Researcher: The target is a 2'-5' RNA ligase from Pseudonocardiaceae: MHALVVFFDAEADNAVRGLWRRIGTRSELPPHLTYAAAGTIGPKVRAELREDLSRLWLPDVWLHTLSATENTLQLGAIVDSELLAVHSAVHDVLAGRVKHPNAQHLPGNWVPHCTLLNGEDAEVKTAFAELHPITPIRAKAEEMAIVDTQTGAIDPLRNASTAPR

The starting design is an 88-residue minibinder: GESRRYFFAKNGNVLFYLKDAEGNRYLFRYRADKNRAKYLGKDKKLKRVEPKDFSKVLDALYEIVKNSGDEEFIKEFVELSEKIKKKQ

Modelled complex:
């Protein structure tokens, strides 16, 4: 599976890693927010993402709430117009050009978040109790990348020559 | 130089996501298949833009873009704006 993600500034990254340490989470990937996922995001569409999105400001991510499902604990991100617009733009590039797009990340279905733990219900409940209440984390999204969730490989999409400043 | 933001115009869709010198953020999202646009400005309220008003909104955004000092971005903004206007 390939995922299009953003990584955070050092302060926010450290804050999330601090929460991971408190609940015993180990991850090969840095803390991130996922915009899209698919079975395959091929080289041609990655080149288009680089060309079309490398100059785009990445909206800030306000990791505001501690939320849980049966098997996950996560920080829920505030959904605002800027975040939805960039998410929509990402999906304009991906639509019809990837194999097996993940429905949960499509426009209209997306619940933006940063994962803290994947586990059994009891582990999730214990971790929730450990972390509650949280202090919201205001993150700058600094890098956009394609990650291979099976290998941990990271393919950056931003070209520094077109970045702001 | 003023930072500029846009993503692409493939299939006719456009996102302008701009910051002026004071740090105010602006967004113009155009969907070509439905000829729809939405605008976000200083009041931070996302508003639908009627096709008759596309030129007015795009001309207002040009005032921010022309002050960016980025000749390539200015040229690209004008080209994309004209494509949107021409479809009306």
């Amino acid at each position: 599976m390939h995922a299009l993600v953003v990584f955070f500034d050092a302060e926010a990254d450290n804050a999330v890693r601090g929460l991971w340490r408190r609940i015993g989470t180990r991850s090969e990937l840095p803390p991130h927010l996922t915009y899209a996922a698919a079975g395959t995001i091929g080289p041609k569409v990655r080149a288009e993402l680089r060309e079309d999105l490398s100059r785009l400001w990445l909206p800030d991510v306000w990791l505001h709430t501690l939320s849980a499902t049966e098997n996950t604990l996560q920080l829920g991100a505030i959904v605002d117009s800027e975040l939805l617009a960039v998410h929509s733009a990402v999906h304009d590039v991906l639509a019809g050009r990837v194999k097996h797009p993940n429905a949960q990340h499509l426009p209209g279905n997306w619940v933006p978040h940063c994962t803290l733990l994947n586990g059994e219900d009891a582990e999730v409940k214990t971790a929730f109790a450990e972390l509650h209440p949280i202090t919201p984390i205001r993150a700058k999204a600094e890098e956009m990348a394609i990650v291979d969730t099976q290998t941990g490989a990271i393919d950056p999409l931003r070209n520094a020559s077109t970045a702001p400043r | 130089g003023e930072s500029r933001r846009y993503f692409f115009a493939k299939n006719g869709n456009v996102l302008f996501y701009l910051k002026d010198a004071e740090g105010n953020r602006y967004l113009f999202r155009y969907r070509a298949d439905k000829n729809r646009a939405k605008y976000l400005g200083k009041d931070k309220k996302l508003k639908r833009v009627e096709p008759k008003d596309f030129s007015k909104v795009l001309d207002a955004l040009y005032e921010i873009v022309k002050n960016s000092g980025d000749e390539e971005f200015i040229k690209e903004f004008v080209e994309l704006s004209e494509k949107i206007k021409k479809k009306q």

Where do they meet?

Modeller: The binder's sheet lies across target helices carrying Glu48, Asp52, Arg55 and the stretch from Ser81 to Val93, and against a loop bearing Leu56 and Trp57. All structures and binding effects here are computed, and confirming them would take experiments.

Researcher: What does R29Y do on the binder's third strand?

Modeller: Computed binding goes down sharply. Arg29 forms a salt bridge with target Asp92 and hydrogen bonds to target Ser88, including its backbone. With tyrosine there is no reliable placement of the binder, plausibly because a neutral ring cannot replace that charged network.

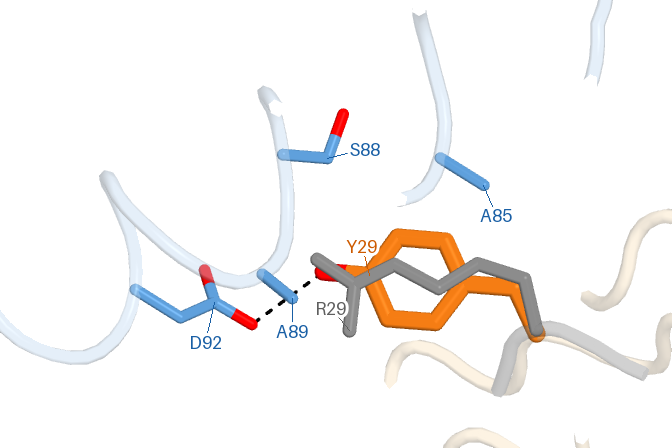
R29Y beside target Ser88 and Asp92, with the old side chain gray, the new one orange and target residues blue. In every panel, a dashed line is a polar contact in that particular model; the text goes by what most predictions agree on, which may be fewer bonds.

Researcher: And R29K?

Modeller: It is expected to hurt badly too, again leaving the binding arrangement uncertain. Lysine keeps the charge, so arginine's reach and branched hydrogen-bonding tip probably matter for holding target Ser88 and Asp92 together.

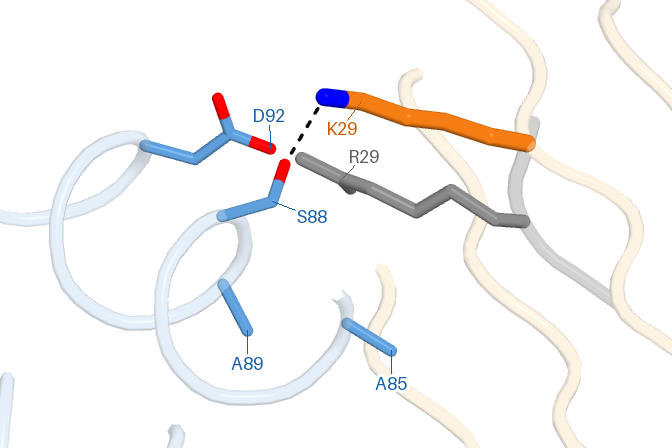
R29K beside target Ser88 and Asp92.

Researcher: How about Y6W on the first strand?

Modeller: Computed binding falls. Tyrosine rests against target Arg55, whereas tryptophan meets Leu56, Trp57 and Val86. Binder Tyr17 and Arg29 lose their packing against target Val86 and Ser88 respectively, suggesting that the larger ring disturbs other contacts.

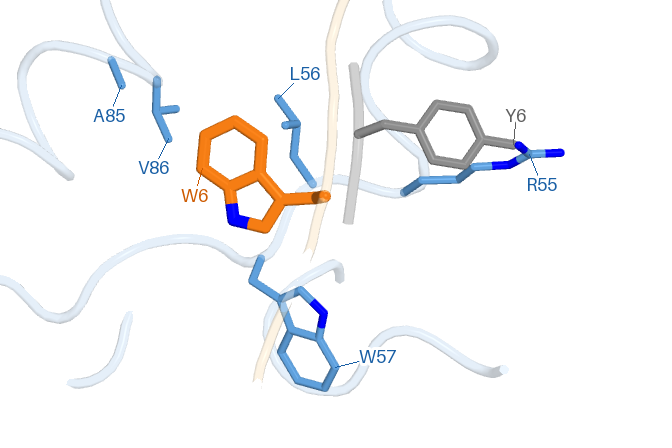
Y6W with target Arg55, Leu56, Trp57 and Val86.

Researcher: What about Y17Q on the second strand?

Modeller: This substitution is expected to help, and the candidate becomes the incumbent, our best design so far. Like tyrosine, glutamine contacts target Trp57 and hydrogen bonds to Glu82. It gives up packing against target Glu82 and Val86 but adds a hydrogen bond to Trp57's backbone, which may explain the gain.

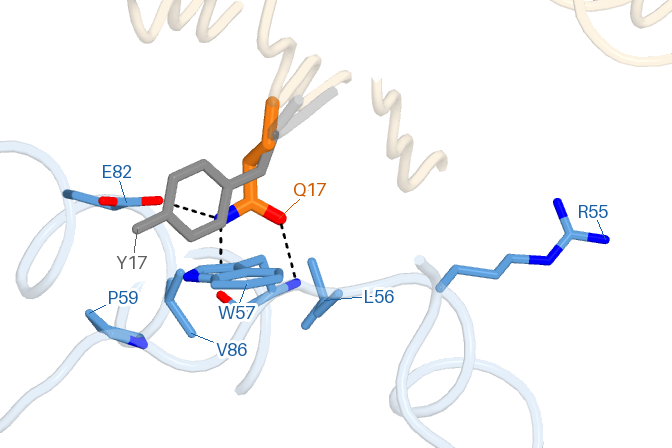
Y17Q with target Trp57, Glu82 and Val86.

Researcher: With Gln17 in place, what does R5D do on the first strand?

Modeller: It lowers computed binding. Arg5 has no stable target partner in the incumbent, and aspartate only grazes target Arg55. The cost may be indirect: binder Leu15 leaves target Val86, and Gln17 loses its hydrogen bond to target Glu82.

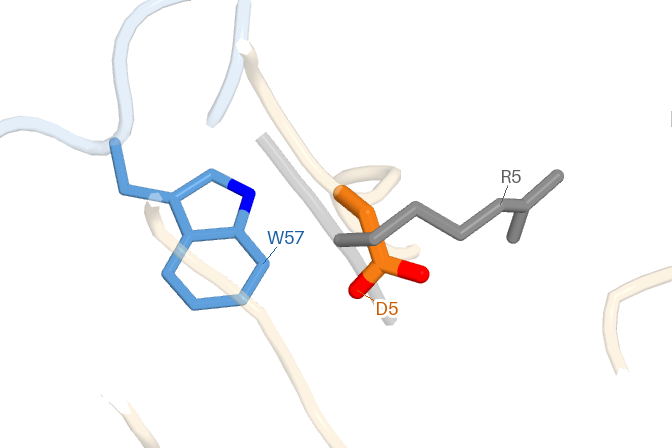
R5D near target Trp57.

Researcher: And K44G, in a binder loop?

Modeller: Computed binding goes up, so Gly44 joins the incumbent. Neither residue holds a target contact. Elsewhere, binder Arg29 gains a hydrogen bond to target Ser88's backbone and packing against Ala89, while binder Phe73 meets target Arg165. Glycine's flexibility might let the binder settle differently.

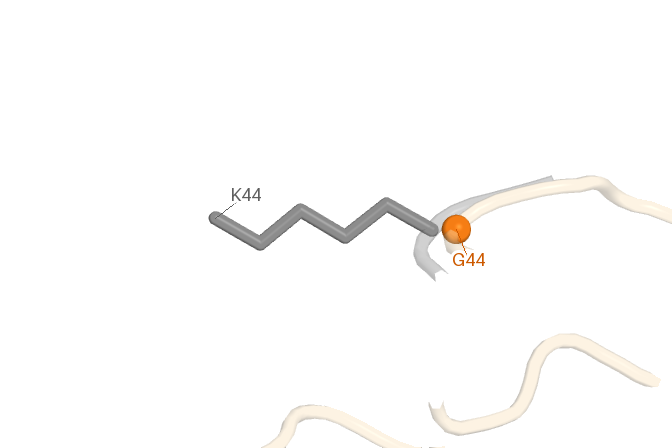
K44G, with no target residue close enough to draw.

Researcher: How does R29Y fare in this background?

Modeller: It is expected to hurt greatly. Tyrosine still lies against target Ser88, but both hydrogen bonds there, the Ala89 packing and the Asp92 salt bridge vanish. Simply covering this patch seems insufficient.

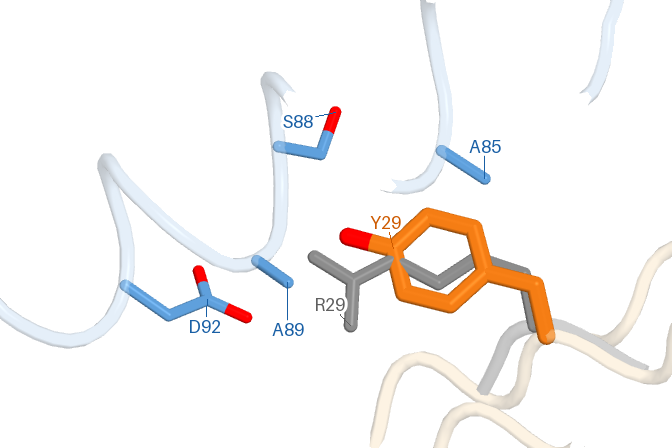
R29Y with target Ser88, Ala89 and Asp92.

Researcher: What happens with K10P on the first strand?

Modeller: Computed binding drops steeply. Lysine forms salt bridges with target Glu48 and Asp52 and leans on Asp92 and Val93, though it sits near the like-charged Arg97. Proline merely brushes Asp52. It removes the charge and may also distort the strand, since binder Tyr6 and Phe8 each lose some packing.

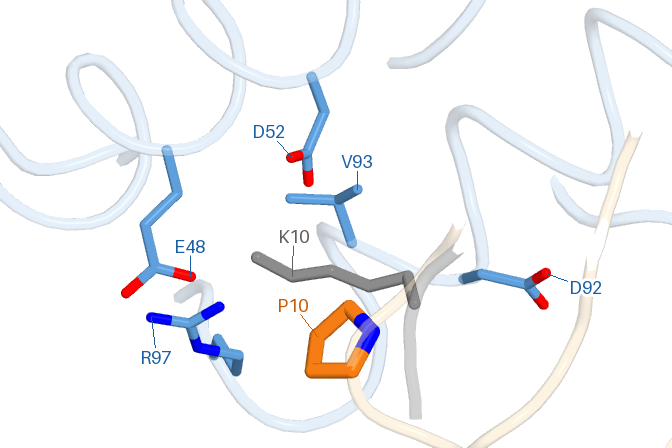
K10P among target Glu48, Asp52, Asp92, Val93 and Arg97.

Researcher: And L40I on the fourth strand?

Modeller: Computed binding is about the same, and the incumbent stays. Leucine has no lasting target contact, and isoleucine only skims target Ser81. Binder Arg29 loses its hydrogen bond to target Ser88's backbone, so that bond alone may be dispensable.

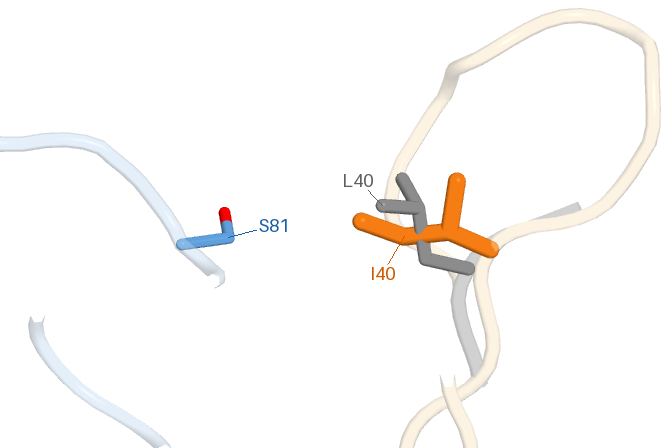
L40I near target Ser81.

Researcher: What does R4A do on the first strand?

Modeller: It is expected to hurt. Arginine lies against target Trp57, while alanine makes only glancing contact with target Arg165. A methyl group is probably too short to cover the tryptophan ring. Binder Lys10 and Arg29 also lose some contacts.

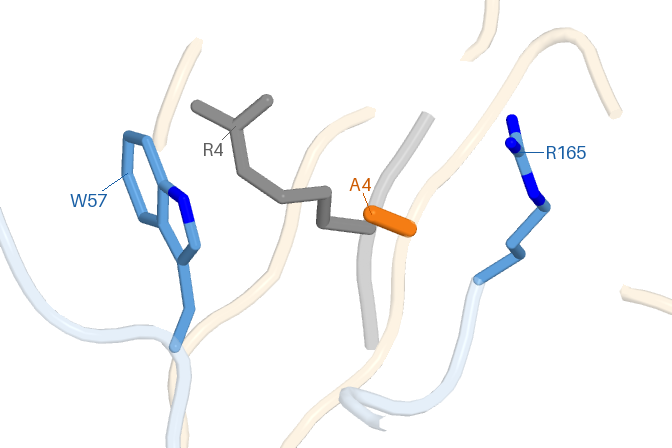
R4A with target Trp57 and Arg165.

Researcher: And F8A, further along that strand?

Modeller: Computed binding goes far down. Phenylalanine nestles among target Asp52, Leu56, Ala89, Asp92 and Val93, whereas alanine scarcely reaches Asp52. The binder shifts, with Arg4 and Tyr6 losing packing as Arg5 and Phe7 gain it. The ring appears to anchor the sheet in this partly hydrophobic patch.

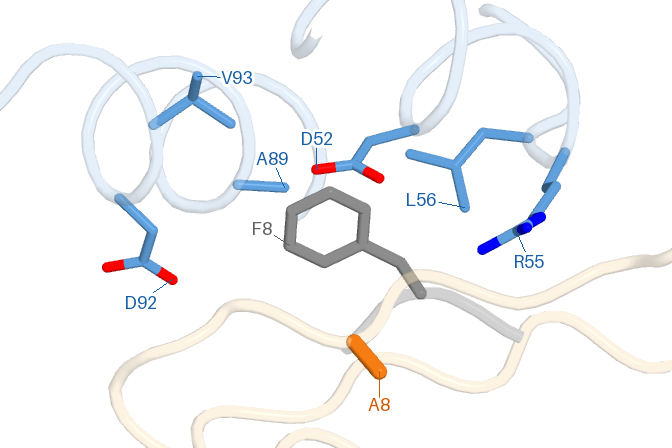
F8A among target Asp52, Leu56, Ala89, Asp92 and Val93.

Researcher: What about S3Y, in the binder's opening loop?

Modeller: Predicted binding holds level, and the substitution is not kept. Neither side chain engages the target steadily, so the added ring apparently finds nothing to hold.

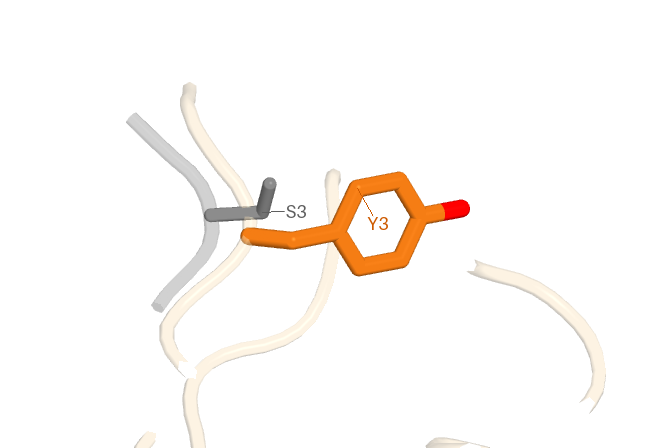
S3Y, with no target residue near enough to show.

Researcher: How does R4F fare?

Modeller: Computed binding goes down. Phenylalanine does not inherit arginine's contact with target Trp57 and only brushes target Pro164. Taken with alanine, this suggests that bulk is not enough, and that arginine's long, flexible, cationic side chain suits the tryptophan.

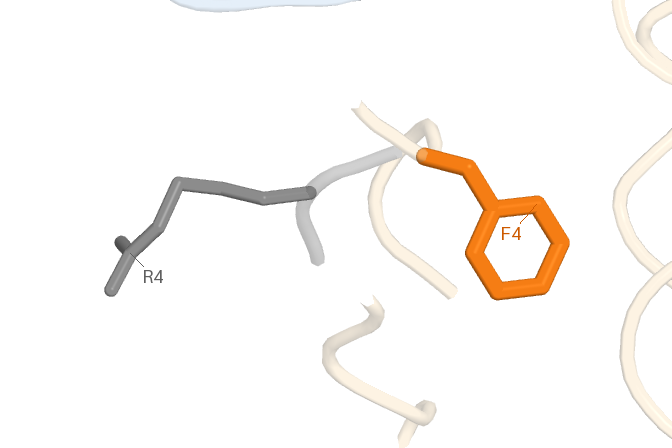
R4F, with the old binder laid onto the new pose and no target residue close enough to draw.

Researcher: What if Q17Y restores the starting residue?

Modeller: That is expected to hurt severely. Glutamine's hydrogen bonds to target Trp57 and Glu82 give way to a complex too uncertain to interpret. The direction agrees with Y17Q, but the contacts do not explain why the penalty is so large with Gly44 present.

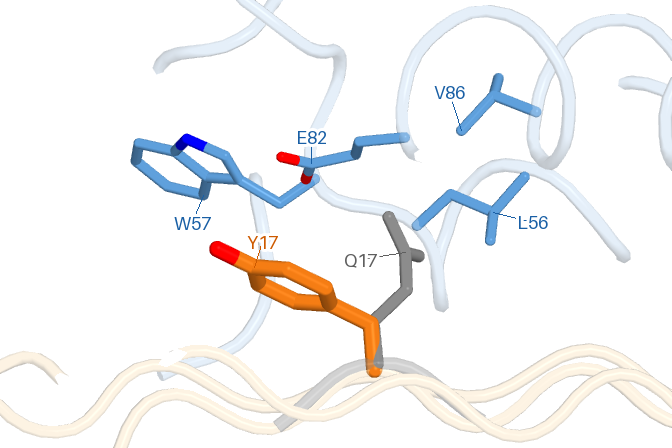
Q17Y with target Trp57, Glu82 and Val86.

Researcher: And K47Y on the fifth strand?

Modeller: Computed binding declines. Neither residue has a persistent target partner, so the contacts offer no explanation.

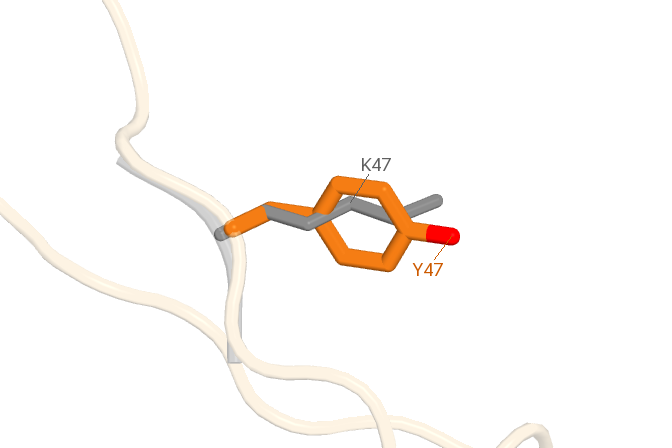
K47Y, with no target residue within drawing range.

Researcher: What does Q17N do?

Modeller: It brings a large fall in computed binding. Asparagine keeps the hydrogen bond to target Glu82 but loses both the packing and the backbone hydrogen bond at Trp57. Being one methylene shorter, it probably cannot span both partners. Binder Lys10 also slips off target Val93.

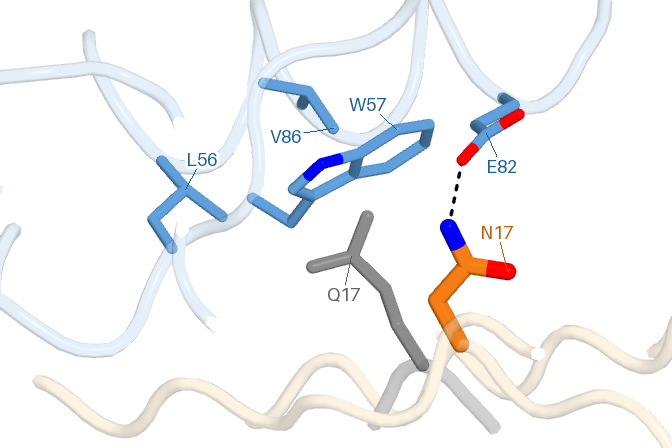
Q17N with target Trp57 and Glu82.

Researcher: How about N67A, in the binder's first helix?

Modeller: It is expected to help, and this candidate becomes the incumbent. Position 67 makes no steady target contact either way, but binder Arg5 gains a backbone-to-backbone hydrogen bond with target Arg165. Alanine favors helices more than asparagine does, so it may steady the fold behind the interface.

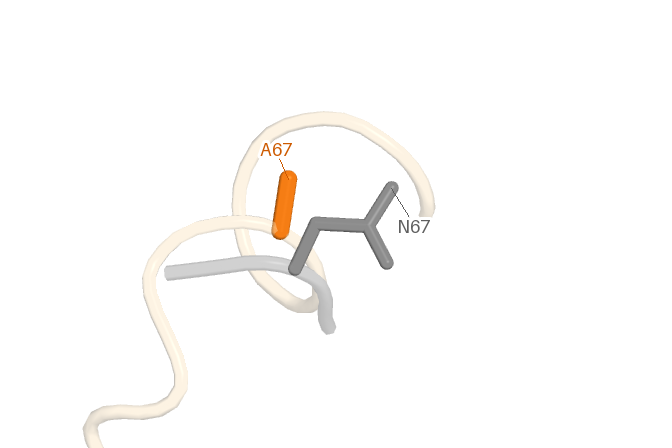
N67A, with no target residue close enough to show.

Researcher: And F73T, in the second helix?

Modeller: Computed binding hardly moves, so Phe73 stays. Threonine gives up the packing against target Arg165, and binder Glu76 loses its salt bridge to target Arg55. Those contacts seem to contribute little.

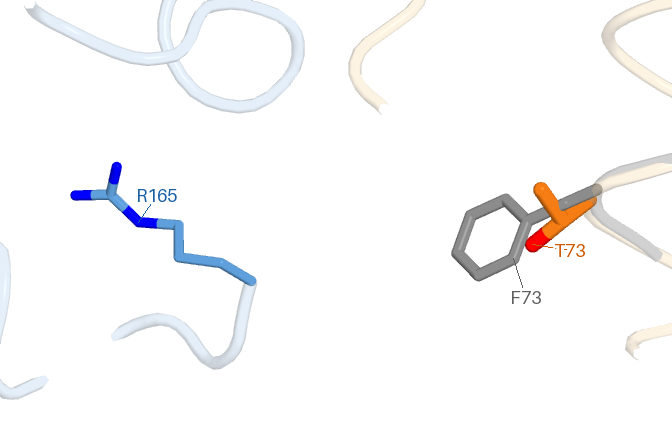
F73T near target Arg165.

Researcher: Which design comes out best overall?

Modeller: It is Y17Q+K44G+N67A, with a confidently predicted interface and computed binding far above the start: GESRRYFFAKNGNVLFQLKDAEGNRYLFRYRADKNRAKYLGKDGKLKRVEPKDFSKVLDALYEIVKASGDEEFIKEFVELSEKIKKKQ

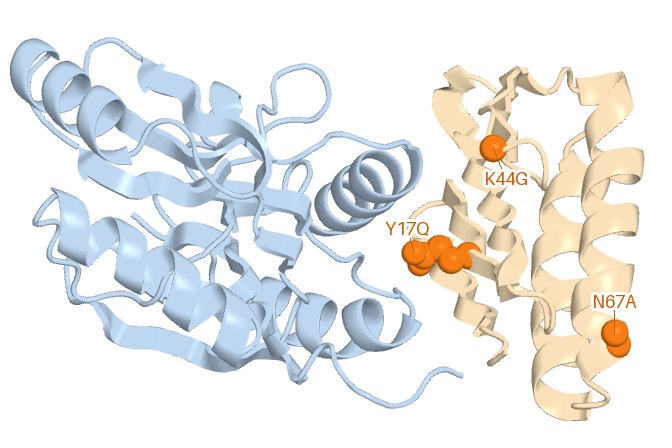
The final complex, with the target pale blue, the binder pale orange and the side chains changed by Y17Q+K44G+N67A as orange spheres.

Researcher: What does this target want from a binder?

Modeller: The predictions favor a sheet with an aromatic anchor surrounded by polar side chains of the right reach. Binder Phe8 fills the patch around target Leu56, Ala89 and Val93. Binder Arg29 joins target Ser88 and Asp92, while binder Lys10 pairs with the target's acidic Glu48 and Asp52. At the target's Trp57 loop, the preferred binder residues are arginine at 4, tyrosine at 6 and glutamine at 17, whose amide spans from that loop's backbone to target Glu82. Away from the interface, Gly44 and Ala67 are favored, probably for indirect reasons.

The predictions argue against shrinking the anchor, enlarging Tyr6, or placing proline at 10, aspartate at 5 or tyrosine at 47. Aromatic replacements at 4, 17 and 29 are also disfavored. Even lysine at 29 and asparagine at 17 are expected to hurt badly, so length and shape seem to matter alongside charge and polarity.